Editing a minibinder against an Imm-5-like domain

A methionine on a loop of the target, flanked in sequence by a histidine and an arginine, meets two of the starting binder's helices. The target is an Imm-5-like domain-containing protein from Bacillales, and the binder is a 79-residue miniprotein. All structures and binding effects here are predictions, and none has been measured.

Target sequence: MISKPKIKIVDDMKLRNEIVDNTELLDQIELAKWAIDAAERVLPYLEQEFPQDEKVLNGIRIIELWQNQEATVHQVRKAGFKVHELARECKKETAKAAARAIGHAIAVGHMRGHAMVATDYVIKTMNLAFNNELNKATEEREWQLHRLHKFIQDCKFE

Starting binder: DAFTPEDEEELAILYAILALNSPGGADDDDDDADRPPKGIVSEEVDEKSYNRVFEIHNRAVAKRRRRYRRSNGSSSSSQ

A model of the two together, with the target as the first chain:
């Protein structure tokens, strides 16, 4: 479990710690769904440079197939690599962070630990977009936690 | 803890196998995140190892979720 961020971010650490604890209540498929939901919130920043990029669309399709046991871990890894390749091509740092968030959200299909990395890159995107304003990080972590609680409570449909 | 000692030992072996095939192990830098696996183990062994890690973790999650429901969501079990 990743209890500290692996990247440098300005963050609400109380909320982040609560999120870490609650992610331990989700299985890997639920974590993948949650991480994709979180990363998609910053997708518009990536789309400023690469609107409707086929690597992003394919990556989201592949992780959805994996969630339904219709894709392999290797397909997930390859799709994630393509999104990280797109991140390297980004000229704006906000777009790059958003691409990393999406790439790591896809990567949850091969290792559950990518979920926290993905949501940390969402916070990095907010740091860059809003001049490191802590209130923007707090608002985003509140959304992430609220969404996480819905997965914890909504187990009957899975 | 939700892991048995046997689970912890198996995970350690599985993570060692996956680390052999990984360019940087855990995601410790952006360049490592977008590199292909080294190919030291066969694709079949690599896939089975990830799937076994998935199974062990999901079993532990199921245990944690049952404890959580007893503590926070299921007051009827205490009454």

Each variant is built on the reference, the best design so far, and compared with it. Edits carry forward only when the variant becomes the reference.

Y50D/R69E ranks far lower and yields no reliable pose. Y50, on the binder's third helix, lies against target V73, R77, H110 and M111, while R69 only grazes target C155. Replacing that ring with a short, charged side chain is the likelier problem, though the edits are not separated.

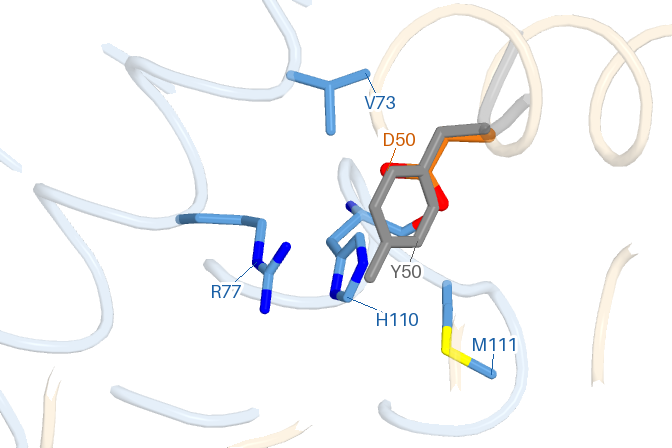
Y50D beside target V73, R77, H110 and M111, with the old side chain gray, the new one orange and target residues blue. The close-ups each come from a single predicted structure, whose polar contacts are dashed; the description keeps to bonds found in a majority of the models.

F54M/R65S is expected to be a weaker binder. On the third helix, F54 covers target Q28, I29 and W66, but methionine keeps only Q28. R65 pairs with target E30 and hydrogen-bonds to the backbone of L25, F151 and I152, whereas serine reaches only L25. The pose shifts, and either loss could be responsible.

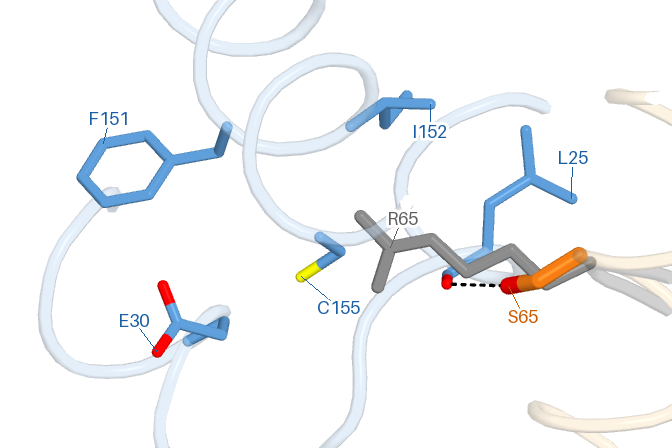
R65S with target L25, E30, F151 and I152.

With D30H/Y68N the ranking falls far, and the complex cannot be modelled with confidence. D30, on the second helix, had a salt bridge to target R100 and a hydrogen bond to Y121. Y68, late in the third, rested on target L25 and I152, greasy side chains that a small amide should cover poorly.

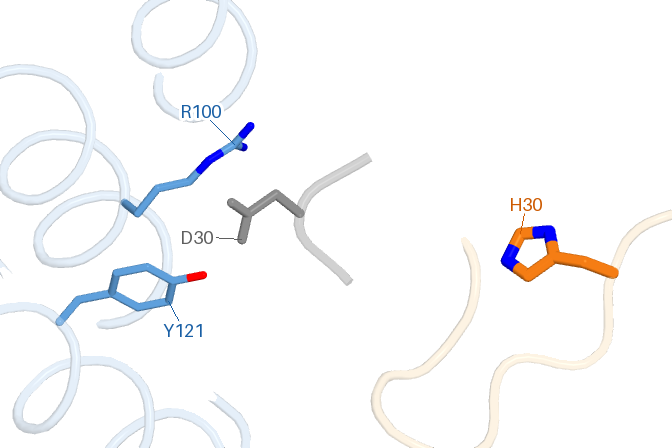
D30H laid onto the reference pose, with target R100 and Y121.

D34E/N58Q ranks about level. The longer acid on the second helix stays against target H84 but loses the salt bridges to R88 and R100. On the third, glutamine keeps the hydrogen bond to target Q28's backbone and adds one to target D27, which may compensate.

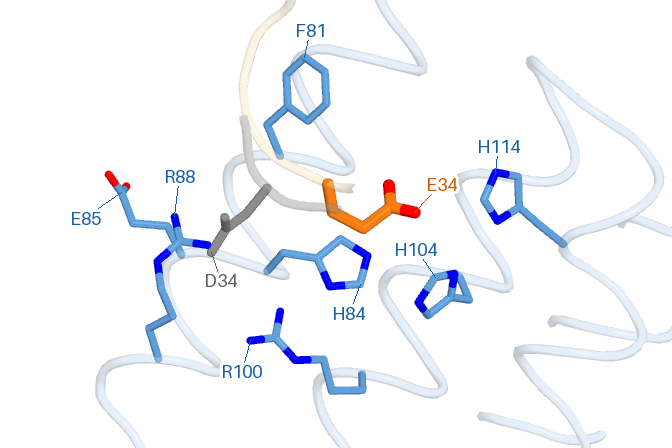
D34E with target H84, R88 and R100.

D27T/R64W is expected to be a much weaker binder, with no dependable pose. The binder's loop residue D27 only brushed target K6. R64, on the third helix, lay along target E24 and hydrogen-bonded to its backbone, and a bulky indole may fit badly at that polar spot.

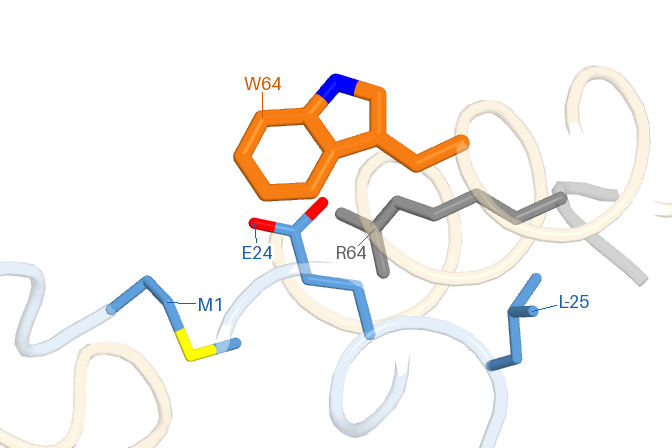
R64W laid onto the reference pose, with target M1, E24 and L25.

A33V/P37Q leaves the ranking essentially unchanged. Valine on the second helix gives up alanine's contact with target H84 and just skims H104. In the following loop, glutamine loses proline's packing on target R77 and F81. Those original contacts appear dispensable.

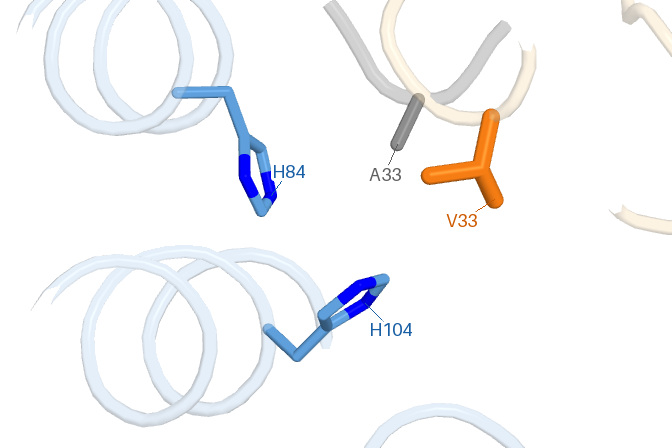
A33V with target H84 and H104.

R35K/E47D also ranks about the same. Loop position 35 scarcely meets target F81 with either base. On the third helix, the shorter D47 lets go of target T72 and V73 but still hydrogen-bonds to the backbone of H74, which may be enough.

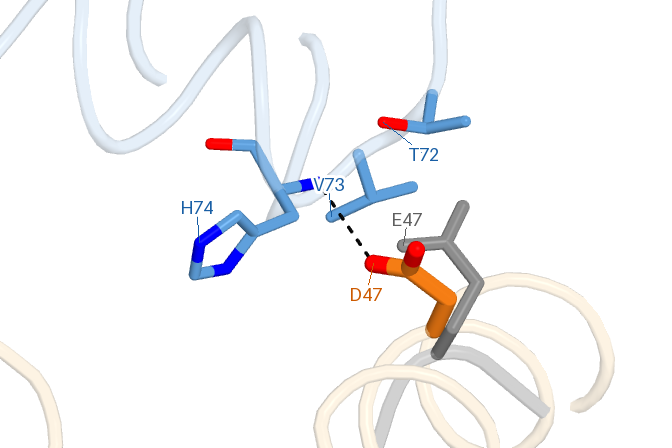
E47D with target T72, V73 and H74.

For A33L/Y68F, no real change in binding is expected. Leucine packs on target H114 in place of H84, and phenylalanine holds target L25 but not I152. The tyrosine hydroxyl seems unnecessary, as do the binder's R65 hydrogen bonds to target F151 and I152, which also disappear.

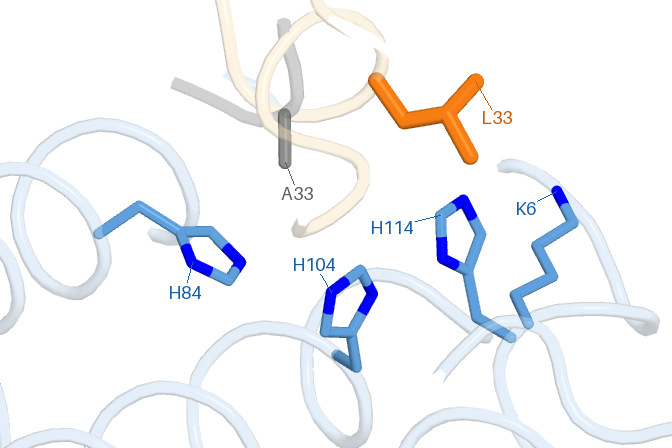
A33L with target H84, H104 and H114.

E43D/Y50L ranks alongside the reference. The shorter acid on the third helix largely withdraws from target H74. Leucine loses target R77 but still covers V73, H110 and M111, suggesting that position 50 can manage with a nonpolar side chain that lacks a ring.

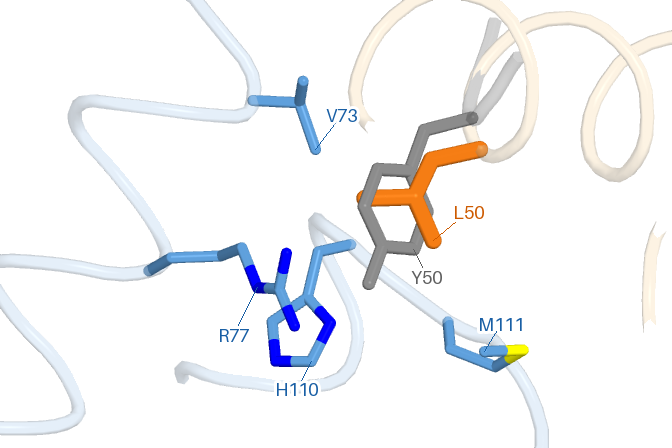
Y50L with target V73, R77, H110 and M111.

Y50M/H57Q is expected to bind about as well as the reference. Methionine retains target V73, R77 and H110, losing M111. Further along the same helix, glutamine lies against target R112 just as histidine did, so most of the packing survives.

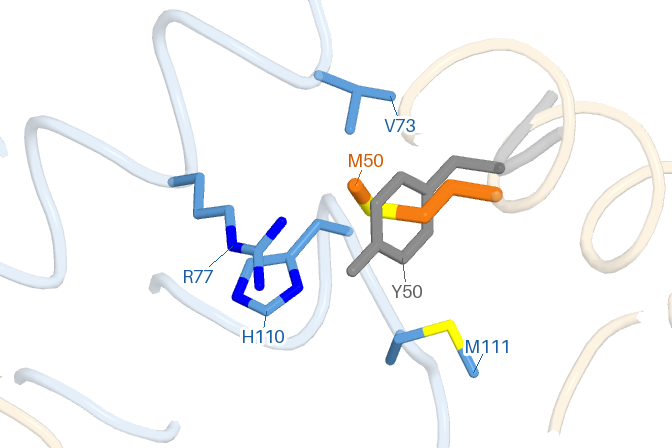
Y50M with target V73, R77, H110 and M111.

Y15K/D30H makes little difference to the ranking. The first helix loses Y15's contact with target M111, and histidine keeps none of D30's interactions with target R100 and Y121. Since D30H is tolerated here, suspicion for the D30H/Y68N result falls on Y68N or on the combination.

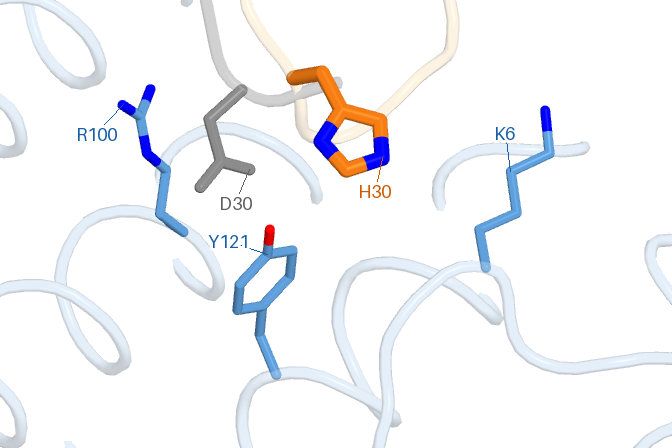
D30H with target K6, R100 and Y121.

E43N/Y50M ranks far lower. Asparagine hydrogen-bonds to target H74, but methionine now packs only on V73, and the binder's F54 leaves target W66. Y50M was tolerated alongside H57Q, so it cannot simply be blamed. Removing the acid near target R77 may matter, alone or together with the lost ring.

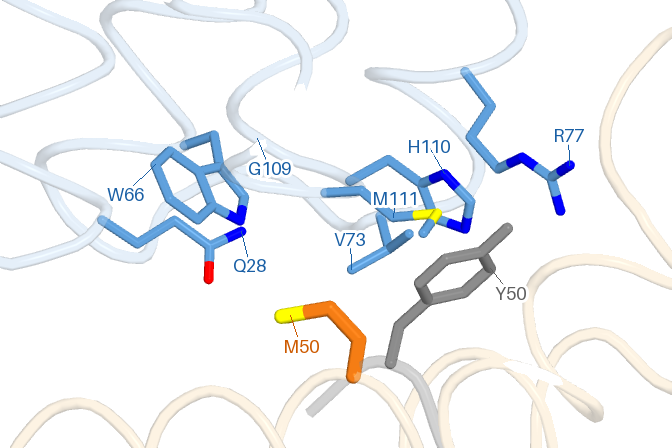
Y50M with target W66, V73, R77, H110 and M111.

A33L/R65L is expected to be a weaker binder. L33 touches target H84 and H114, while L65 trades the E30 salt bridge and backbone hydrogen bonds for packing on target C155 and F157. A33L was harmless earlier, which points to the missing arginine, since leucine can neither pair with an acid nor donate side-chain hydrogen bonds.

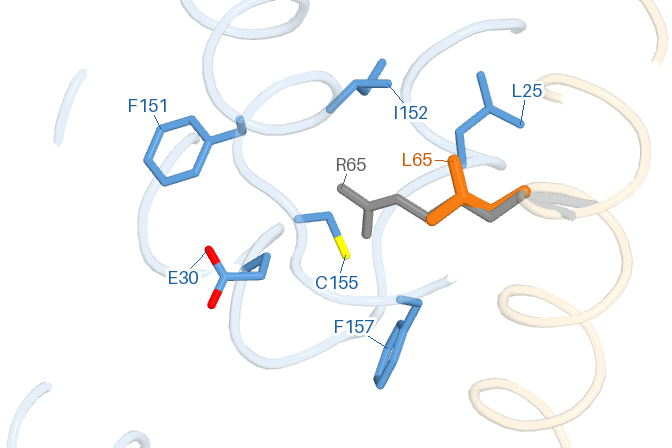
R65L with target L25, E30, C155 and F157.

D34R/P36A ranks roughly even. Arginine abandons the aspartate's contacts with target H84, R88 and R100, and loop position 36 loses a faint touch on F81. Even charge reversal is tolerated, perhaps because the side chain can stay clear of the target's arginines.

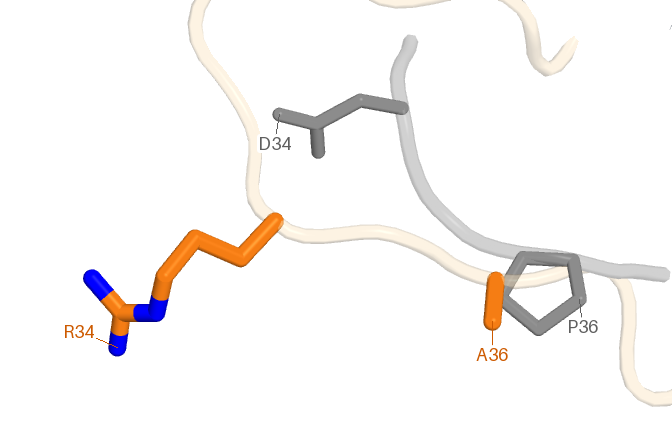
D34R/P36A, with the old binder laid onto the new pose and no target residue near enough to draw.

D28L/V53I ranks higher and becomes the reference. In the loop before the second helix, D28 had no lasting contact, whereas leucine packs on target H114. On the third helix, isoleucine turns valine's glancing touch on target M111 into real packing. Both add nonpolar contact, plausibly outweighing the binder's lost D30 hydrogen bond to target Y121.

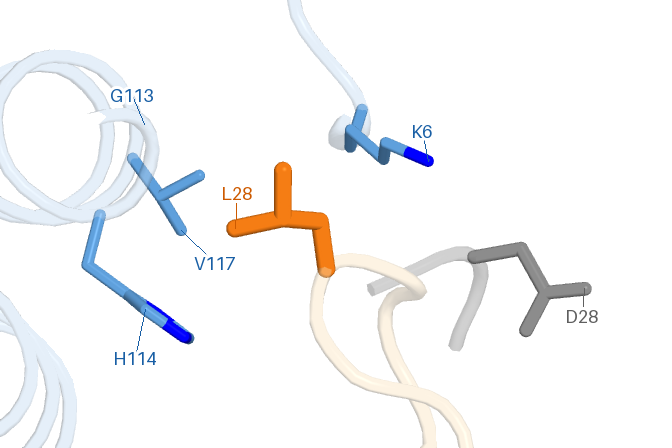
D28L with target K6, G113, H114 and V117, the old binder laid onto the new pose.

V61A/R65T is expected to be a weaker binder than this new reference. On the third helix, alanine loosens valine's packing on target L25, L26 and D27. Threonine keeps the hydrogen bond to L25's backbone and meets F157, but loses the E30 salt bridge, and the pose moves. As with serine and leucine, a lower rank accompanies the loss of that charge pair.

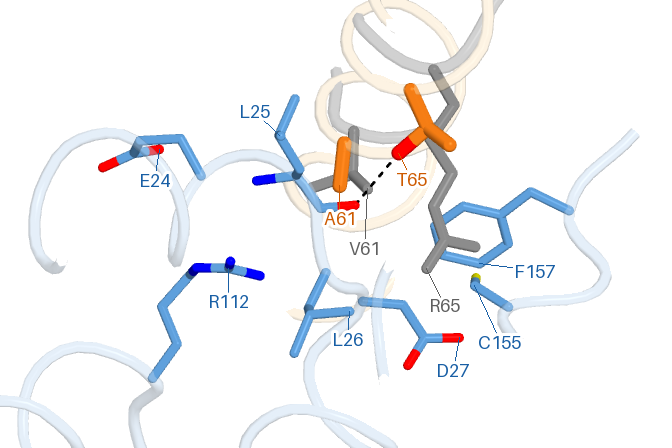
V61A/R65T with target L25, L26, D27, E30's neighbour in the drawing omitted, and F157.

A33M/H57Q ranks higher and takes over as the reference. A33 was by now hardly touching target H84, but the long, flexible methionine reaches G80, F81, H84 and A107. Q57 maintains the contact with target R112. Methionine is the likelier contributor, given its new packing and the level result of Y50M/H57Q, though it is not tested alone.

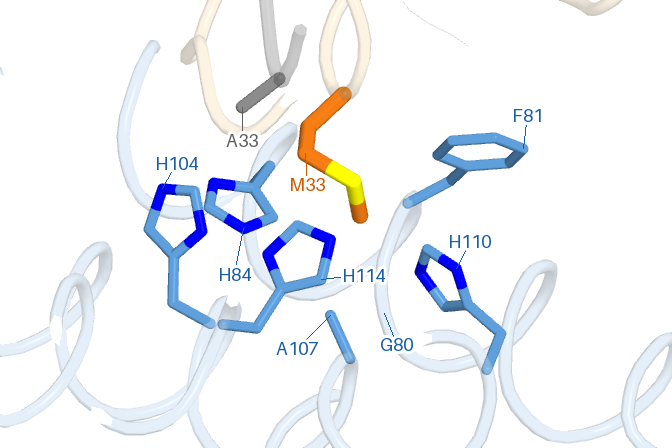
A33M with target G80, F81, H84 and A107.

D46T/V61A is expected to be a stronger binder and is carried forward. On the third helix, threonine gives up D46's salt bridge to target R77, and the binder's E43 takes it over. Alanine again only grazes target L25, L26 and D27, while the binder's R65 gains packing and a backbone hydrogen bond at target I152. These exchanges do not clearly explain the gain, but they suggest that V61A alone did not cause the earlier drop.

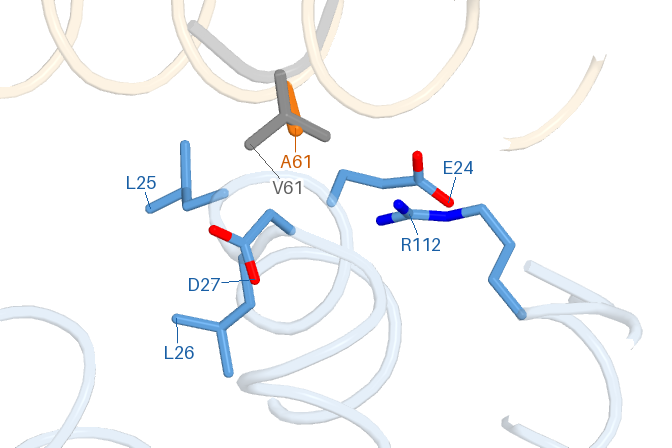
V61A with target E24, L25, L26, D27 and R112.

This last variant is the best overall. It carries D28L/A33M/D46T/V53I/H57Q/V61A, ranks far higher than the start and has a confidently predicted interface.

Final binder: DAFTPEDEEELAILYAILALNSPGGADLDDDDMDRPPKGIVSEEVTEKSYNRIFEIQNRAAAKRRRRYRRSNGSSSSSQ

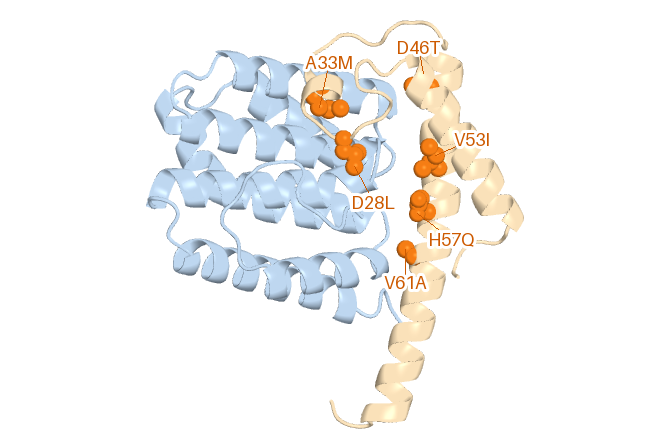
The final complex, with the target pale blue, the binder pale orange and the side chains that differ from the start as orange spheres.

The predictions favor a binder whose third helix carries the interface. Position 50 suits a large, mostly nonpolar side chain against target V73, H110 and M111, with tyrosine the safest and leucine tolerated. Aromatics at 54 and 68 cover target W66 and L25. Arginine is preferred at 65, where it reaches target E30 and nearby backbone carbonyls, and is worth keeping at 64, beside E24. Acids at 43 and 47 suit the surface around target H74 and R77.

Added nonpolar contact also appears to help, with leucine at 28 on target H114, isoleucine at 53 near M111 and methionine at 33 against F81 and H84. The salt bridges from binder positions 30 and 34 look optional. The predictions discourage replacing R65 and, less certainly because edits came in pairs, aspartate at 50, tryptophan at 64, asparagine at 68, and asparagine at 43 combined with methionine at 50.